The target is a hydrogenase maturation protease from Desulfobulbus, and the binder is a 76-residue miniprotein.

Target sequence: MHISHKTNTLSFTPAVVIFGCGNVLLGDDGFGPAVITRLLDFNLPASVSTVDVGTGIREYLLDYLMLPELRPAFLIVIDVDVEGDGPPGEVRVCSPVDLPARKIHDFSLHQFPTVNLLRELQEVTGVPVAVLLARPPVPMDGFGLELSPVIAAAVEPACQQICRLIAPFVAPEAVLS

Starting binder: MRLRRMTDEDFEDFETFMDAAQRLLEIGASDDADSPEGQAERARLLALAQAIFRRLRAKLGENATFADLLRAYERR

A model of the two together, with the target as the first chain:
């Protein structure tokens, strides 16, 4: 028989977690982190967690897969979409199931494609996931901290879209409209 | 986060966890993902991975995340 001391500490798991993905040193690949930085000015409720995950989102997703107590009620993932058909600067929202799954042969756990892990998480756990994507100019070969003009211009619309997405999950009087 | 030291057994447990999680994700990406056999194996591998992960947290640090365990594993 397992006997453990459980301290029932009230712990407030965020209702919404927002991940900004990408490498800030590689031009437009810094879009996700730029949106996270801009969201700091929005005074979002404490129930909304914004995280610049850089290139390390897989570790967080594995935690959610392993530990039900860490799962948010809603997950938003912000990234660029180099393979999309829309015009440069377009911001769109989709579900992981609307993104092409990657065929995978020989891979390690930390190299598993993010889209496939998001699909598995959503299917296995039921956590709702929205993926917010900005379409960069291609080829995406920028270096340094600057975003292209069209991606820089996409940051504010992305933040406004995020506010609309989180509205059902936060207190009505705290939601930005 | 400060974890207790991993023993050789804990290193082996973490490797088993990683293998189970990797196999789970591989099946999920395969043509067999939605078959009854694939779904049963995915459920088994998930339960195994979760059990090992919770056991390692109980031994090494109650609030350890995957990143904490990975760093402890990589510090050999």
């Amino acid at each position: 028989m397992h006997i453990s001391h459980k301290t029932n500490t009230l712990s407030f798991t965020p209702a919404v977690v927002i991940f900004g993905c990408g490498n800030v040193l590689l031009g437009d690949d810094g879009f996700g982190p730029a949106v996270i930085t801009r969201l700091l000015d929005f005074n979002l409720p404490a129930s909304v967690s914004t995280v610049d995950v850089g290139t390390g989102i897989r570790e967080y997703l594995l935690d959610y897969l392993m530990l039900p107590e860490l799962r948010p009620a809603f997950l938003i993932v912000i990234d660029v979409d180099v393979e999309g058909d829309g015009p440069p600067g377009e911001v769109r929202v989709c579900s992981p199931v609307d993104l092409p799954a990657r065929k995978i042969h020989d891979f390690s756990l930390h190299q598993f494609p993010t889209v496939n892990l998001l699909r598995e998480l959503q299917e296995v756990t039921g956590v709702p996931v929205a993926v917010l994507l900005a379409r960069p100019p291609v080829p995406m070969d920028g270096f340094g901290l600057e975003l292209s003009p069209v991606i820089a211009a996409a940051v504010e619309p992305a933040c406004q879209q995020i506010c609309r997405l989180i509205a059902p999950f936060v207190a009505p009087e705290a939601v930005l409209s | 986060m400060r974890l207790r030291r991993m023993t050789d057994e804990d290193f082996e447990d973490f490797e088993t966890f990683m293998d189970a999680a990797q196999r789970l994700l591989e099946i999920g990406a395969s043509d067999d993902a939605d078959s009854p056999e694939g779904q049963a194996e995915r459920a088994r591998l998930l339960a195994l991975a979760q059990a090992i992960f919770r056991r390692l947290r109980a031994k090494l640090g109650e609030n350890a995340t995957f990143a904490d365990l990975l760093r402890a594993y990589e510090r050999r």

Every structure and binding outcome below comes from computer prediction, not from a laboratory measurement.

### Round 1: positions 21, 22 and 25

Q: Evaluate valine in place of Ala21, arginine in place of Gln22 and lysine in place of Leu25, all on the binder's helix 1: better binder, worse binder, or equivalent? Ala21 packs on the target's Leu109, Gln22 hydrogen-bonds to the backbone of Phe107, and Leu25 sits against Phe112, Leu117 and Glu120.

A: A much worse binder, by prediction. The model no longer places the binder confidently, so there are no new contacts to read. Lysine puts a charge where Leu25 met largely nonpolar side chains, a plausible problem, but the three swaps can't be separated here. The starting design stays the current lead.

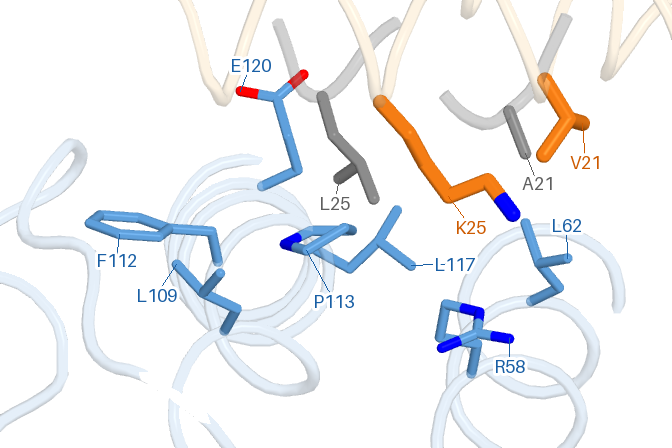
Lysine in place of Leu25 and valine in place of Ala21 (old side chains gray, new ones orange), near the target's Leu109, Phe112 and Leu117 (blue). These views use one predicted model apiece and draw its polar contacts as dashes; the text counts only contacts that most of the models share.

### Round 2: position 21 alone

Q: Does valine in place of Ala21, with nothing else changed, strengthen the binding of the binder to the target? Ala21 packs on the target's Leu109.

A: Yes, binding is predicted to strengthen. Val21 now packs on the target's Leu62 and Phe112, and neighboring Leu25 picks up Asn116. The likely reason is size: valine offers more nonpolar surface than alanine. Val21 is carried forward in the new current lead, and suspicion for round 1 shifts to the other swaps, alone or in combination.

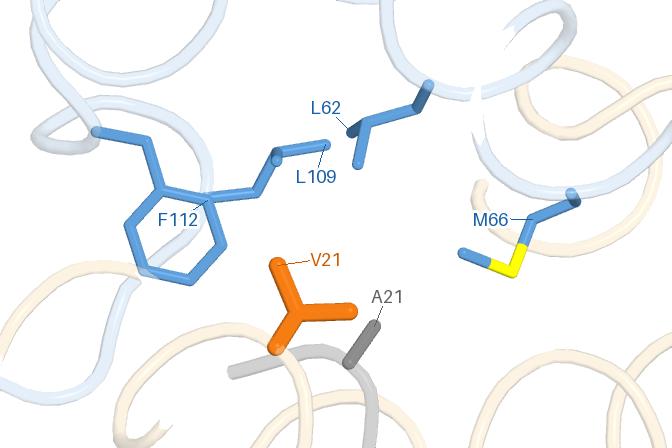
Valine in place of Ala21, near the target's Leu62, Leu109 and Phe112.

### Round 3: positions 5, 18 and 70

Q: If the binder carried proline in place of Arg5, leucine in place of Met18 and glutamate in place of Leu70, would its binding to the target get stronger? Arg5, in a loop, has no steady contact. Met18 on helix 1 only grazes the target's Phe112, and Leu70 on helix 3 only grazes Glu59.

A: Yes, it is predicted to get stronger. Leu18 packs on the target's His110 and Phe112. Glu70 forms a salt bridge with Arg58, though it also sits near the like-charged Glu59. Asp19 and Gln22 gain hydrogen bonds at His110, Gln22's to the backbone. Opposite charges at position 70 may help, but no swap can claim the gain alone. All three join Val21 in the current lead.

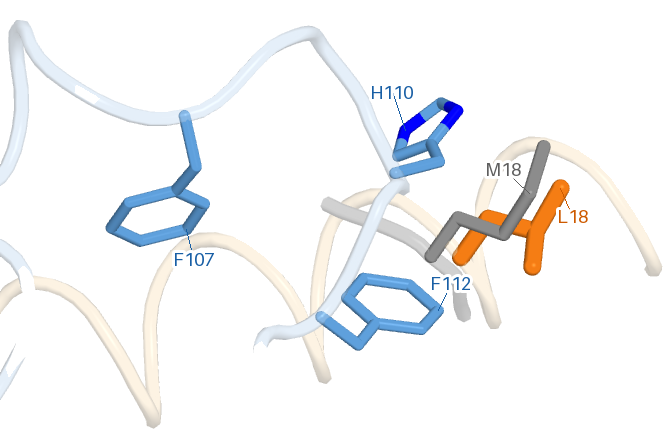
Leucine in place of Met18, near the target's Phe107, His110 and Phe112.

### Round 4: positions 17, 24 and 70

Q: Evaluate methionine in place of Phe17, arginine in place of Leu24 and threonine in place of Glu70: better binder, worse binder, or equivalent? Phe17 packs on the target's Met66, Leu24 on Glu120, and Glu70 holds its salt bridge with Arg58.

A: A much worse binder, the model predicts. Arg24 does gain a salt bridge with the target's Glu120, but Met17 and Thr70 have no steady contacts, and the hydrogen bonds from Asp19 and Gln22 to His110 disappear. One new charge pair probably can't make up for so many losses, though the swaps' separate effects are unknown. The lead is unchanged.

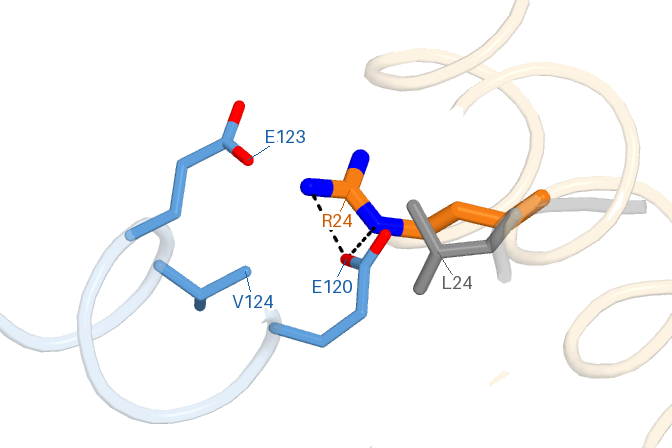
Arginine in place of Leu24, near the target's Glu120, Glu123 and Val124.

### Round 5: position 70 alone

Q: Does arginine in place of Glu70 strengthen the binding of the binder to the target? Glu70 pairs with the target's Arg58 and sits close to Glu59, which shares its charge.

A: No, binding is predicted to stay about the same. Arg70 forms a salt bridge with Glu59 instead, while Phe66 loses its packing on Arg58 and Ala67 its packing on Glu59. With both charges on the target's surface here, either sign can probably find a partner. Glu70 stays in the current lead.

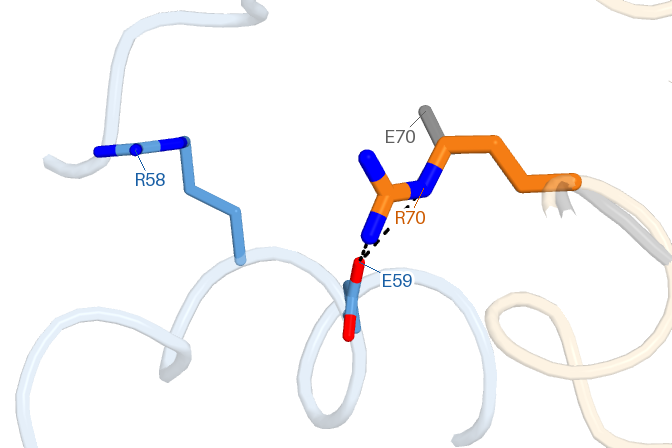
Arginine in place of Glu70, near the target's Arg58 and Glu59.

### Round 6: positions 46, 66 and 70

Q: If the binder carried tyrosine in place of Leu46, lysine in place of Phe66 and tryptophan in place of Glu70, would its binding to the target get stronger? Leu46 on helix 2 packs on the target's Val124. Phe66 on helix 3 packs on Arg58, Glu59 and Leu62, and its backbone hydrogen-bonds to Asp63. Glu70 pairs with Arg58.

A: No, it is predicted to weaken greatly instead. Tyr46 reaches Leu65, Met66 and Val124, and Trp70 packs on His110, yet Lys66 keeps only Asp63. Losing a large aromatic side chain at 66 is a likely part of the cost, but the swaps came together. The lead holds.

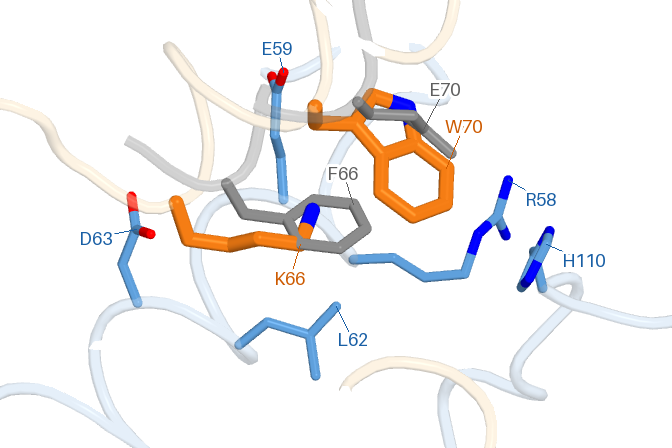
Lysine in place of Phe66 and tryptophan in place of Glu70, near the target's Arg58, Leu62, Asp63 and His110.

### Round 7: positions 18, 21 and 26

Q: Evaluate glutamine in place of Leu18, alanine in place of Val21 and leucine in place of Glu26: better binder, worse binder, or equivalent? Leu18 packs on the target's His110 and Phe112, Val21 on Leu62 and Phe112, and Glu26 on Ile104.

A: A much worse binder, according to the prediction. Gln18 and Ala21 both settle on Leu109, losing Phe112, while Leu26 still packs on Ile104. Two side chains have become more polar or smaller beside Phe112, which may explain part of the drop. The current lead stays.

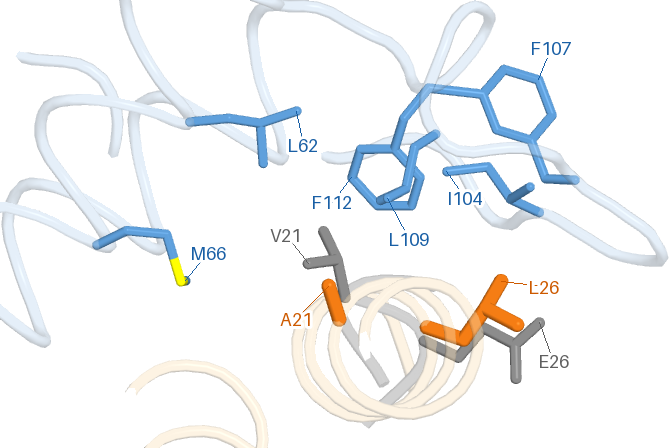
Alanine in place of Val21 and leucine in place of Glu26, near the target's Leu62, Ile104, Leu109 and Phe112.

### Round 8: positions 18, 26 and 66

Q: Does the trio of arginine in place of Leu18, lysine in place of Glu26 and arginine in place of Phe66 strengthen the binding of the binder to the target? Leu18 packs on the target's His110 and Phe112, Glu26 on Ile104, and Phe66 on Arg58, Glu59 and Leu62.

A: No, binding is predicted to get much weaker. Arg66 forms salt bridges with Glu59 and Asp63, but Arg18 and Lys26 find no steady contact, and the whole binder shifts on the target. Charge has replaced nonpolar surface at 18 and 66, a likely but unseparated cause. The lead remains as it was.

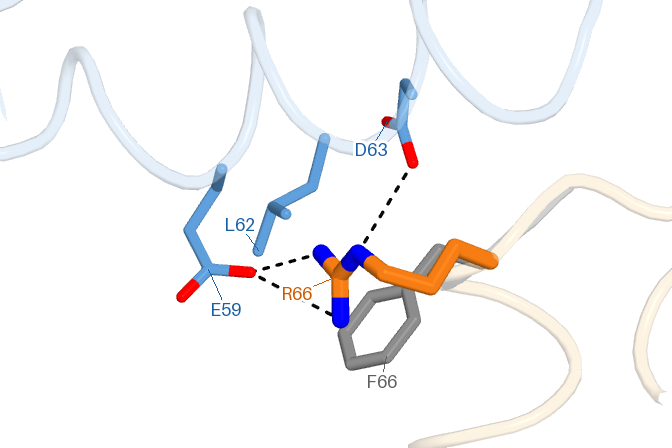
Arginine in place of Phe66, with the old binder laid onto the new pose, near the target's Glu59, Leu62 and Asp63.

### Round 9: positions 25, 26 and 50

Q: If the binder carried tyrosine in place of Leu25, lysine in place of Glu26 and serine in place of Gln50, would its binding to the target get stronger? Leu25 packs on the target's Phe112, Asn116, Leu117 and Glu120, and Glu26 on Ile104. Gln50 on helix 2 packs on Met66 and hydrogen-bonds to the backbone of Leu65.

A: No, it is predicted to weaken severely instead. The model finds no reliable placement, so contacts can't explain the result. Tyrosine's bulk at 25 or serine's shorter reach at 50 could be responsible. None of the three is kept.

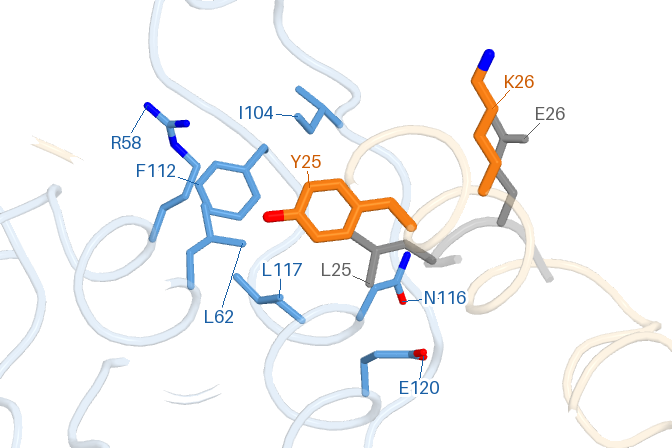
Tyrosine in place of Leu25 and lysine in place of Glu26, near the target's Ile104, Phe112, Leu117 and Glu120.

### Round 10: positions 26, 34 and 70

Q: Evaluate proline in place of Glu26, proline in place of Asp34 and alanine in place of Glu70: better binder, worse binder, or equivalent? Glu26 packs on the target's Ile104, Asp34 sits in a loop near the like-charged Glu123, and Glu70 pairs with Arg58.

A: A much worse binder, as modelled. None of the new residues makes a steady contact, and the contacts of Leu18, Asp19 and Gln22 with His110 vanish too. Proline tends to disrupt helices, so Pro26 within helix 1 is a reasonable suspect, though not an isolated one. The lead doesn't change.

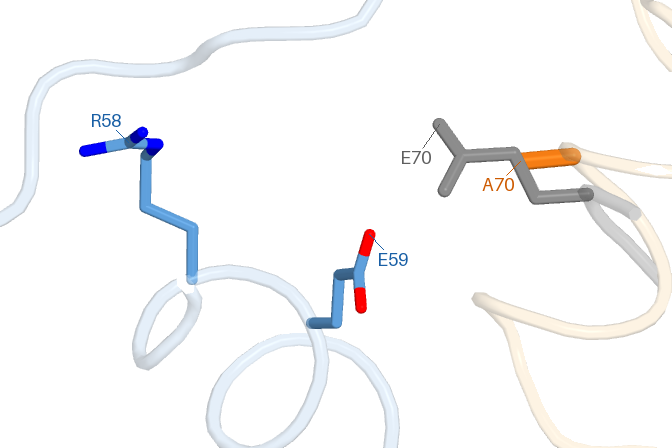
Alanine in place of Glu70, near the target's Arg58 and Glu59.

### Round 11: position 26 alone

Q: Does glycine in place of Glu26 strengthen the binding of the binder to the target? Glu26 packs on the target's Ile104.

A: No, binding is predicted to stay about the same. Gly26 only grazes Ile104, so Glu26's side chain probably contributes little. Glu26 stays in the current lead.

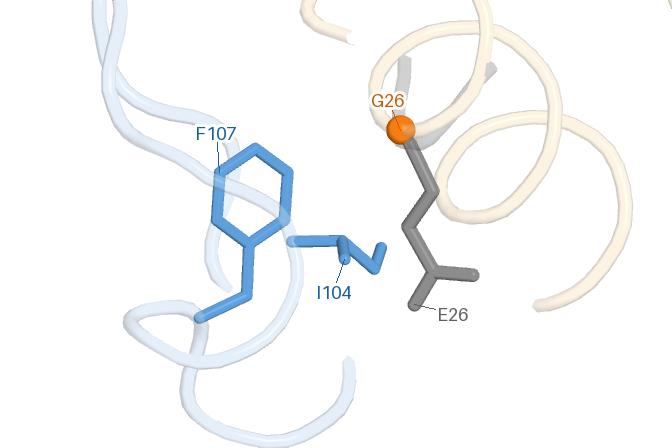
Glycine in place of Glu26, near the target's Ile104 and Phe107.

### Round 12: positions 17, 26 and 46

Q: If the binder carried isoleucine in place of Phe17, tyrosine in place of Glu26 and threonine in place of Leu46, would its binding to the target get stronger? Phe17 packs on the target's Met66, Glu26 on Ile104, and Leu46 on Val124.

A: No, it is expected to weaken sharply instead. Ile17 scarcely reaches Met66, Tyr26 has no steady contact, and Thr46 still packs on Val124. Leu18 also loses His110 and Phe112. Isoleucine lacks phenylalanine's ring, which may matter at 17, but the blame is shared among three swaps. The lead carries on.

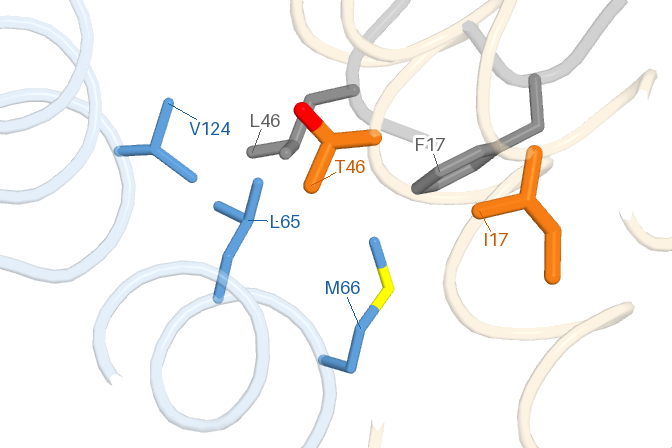
Threonine in place of Leu46 and isoleucine in place of Phe17, near the target's Leu65, Met66 and Val124.

### Round 13: positions 17, 46 and 50

Q: Evaluate lysine in place of Phe17, phenylalanine in place of Leu46 and leucine in place of Gln50: better binder, worse binder, or equivalent? Phe17 packs on the target's Met66, Leu46 on Val124, and Gln50 on Met66, with a hydrogen bond to the backbone of Leu65.

A: A much worse binder, the model predicts, with no trustworthy placement to examine. Lysine brings charge to a nonpolar contact, and leucine can't make Gln50's side-chain hydrogen bond. Either could contribute. The current lead is untouched.

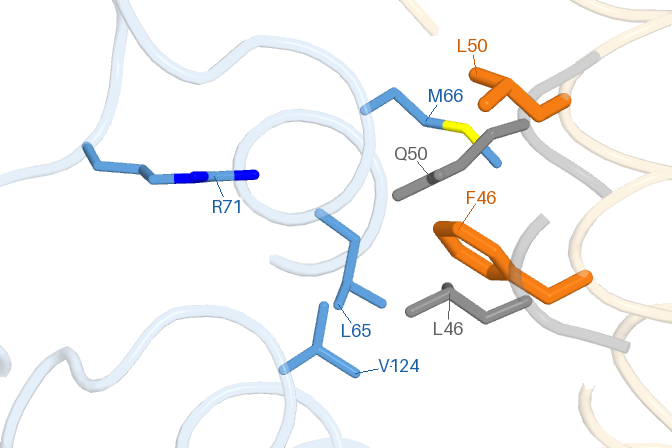
Leucine in place of Gln50 and phenylalanine in place of Leu46, near the target's Leu65, Met66 and Val124.

### Round 14: position 17 alone

Q: Does leucine in place of Phe17 strengthen the binding of the binder to the target? Phe17 packs on the target's Met66.

A: No, binding is predicted to get weaker. Leu17 makes no steady contact, and nearby Leu18, Asp19 and Val21 each lose one. Leucine is nonpolar too, so the smaller side chain, without a ring, is the likely shortfall. Phe17 stays in the lead.

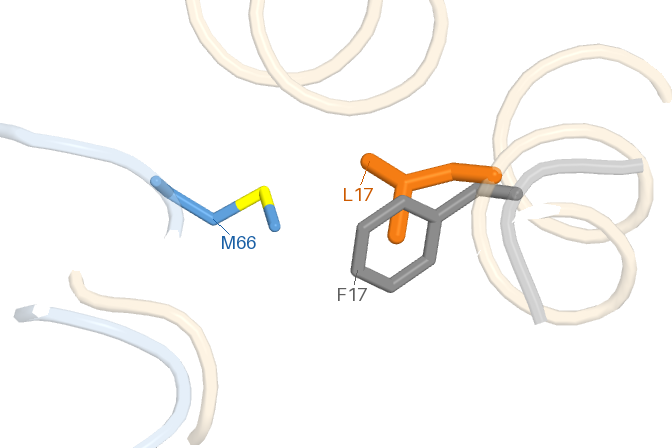
Leucine in place of Phe17, near the target's Met66.

### Round 15: positions 10, 24 and 63

Q: If the binder carried serine in place of Asp10, tyrosine in place of Leu24 and arginine in place of Asn63, would its binding to the target get stronger? Leu24 packs on the target's Glu120. Asp10 and Asn63 have no steady contact.

A: No, it is predicted to weaken instead. Tyr24 keeps its packing on Glu120 and adds a hydrogen bond, while Ser10 and Arg63 touch nothing steadily. Contacts from Asp19, Val21 and Gln22 are lost, but nothing shows which swap causes that. The lead stands.

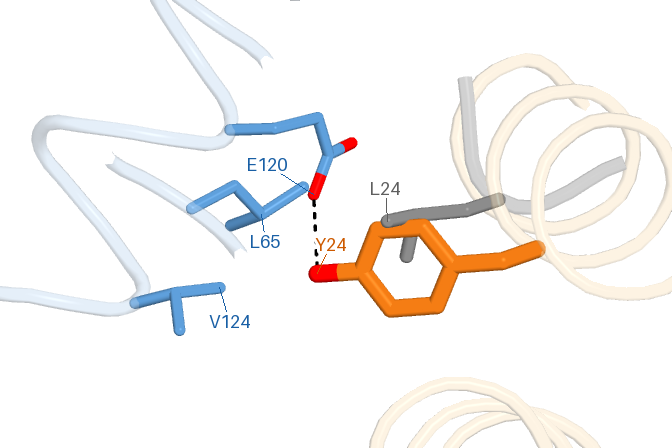
Tyrosine in place of Leu24, near the target's Leu65, Glu120 and Val124.

### The final design

The overall best is the lead from round 3: the starting binder with Pro5, Leu18, Val21 and Glu70. It is predicted to bind better than the start.

Final binder: MRLRPMTDEDFEDFETFLDAVQRLLEIGASDDADSPEGQAERARLLALAQAIFRRLRAKLGENATFADLERAYERR

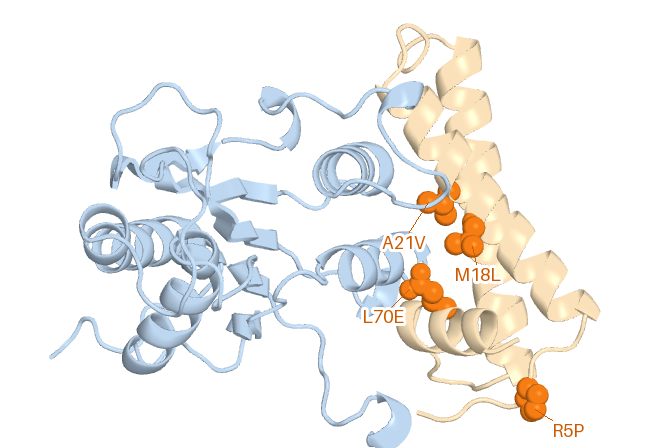
The whole final complex, target pale blue and binder pale orange, with the side chains that differ from the start as orange spheres.

### What this target wants from a binder

The predictions favor a nonpolar face on helix 1. Phe17 against the target's Met66 has the clearest support: leucine alone weakens it, and methionine, isoleucine and lysine all appear in losing groups. Valine beats alanine at 21, beside Leu62 and Phe112. Leucine at 18 and 25 also looks suitable, while polar or charged replacements there only appear in losing combinations.

On helix 2, the lead keeps Leu46 against Val124 and Gln50 on Met66 and the backbone of Leu65. Every replacement tried at either position came in a losing group, so their individual importance is unproven. Phe66 on helix 3 looks like another site for a large aromatic, with the same doubt about its lysine and arginine swaps.

Position 70 accepts either charge, since the target offers both Arg58 and Glu59. Position 26 tolerates glycine, so its side chain seems to matter little, though proline there is a risk. Above all, the predictions advise against giving up nonpolar packing for a new polar contact: arginine at 24 or 66 gained salt bridges, and tyrosine at 24 a hydrogen bond, in designs that still ranked worse.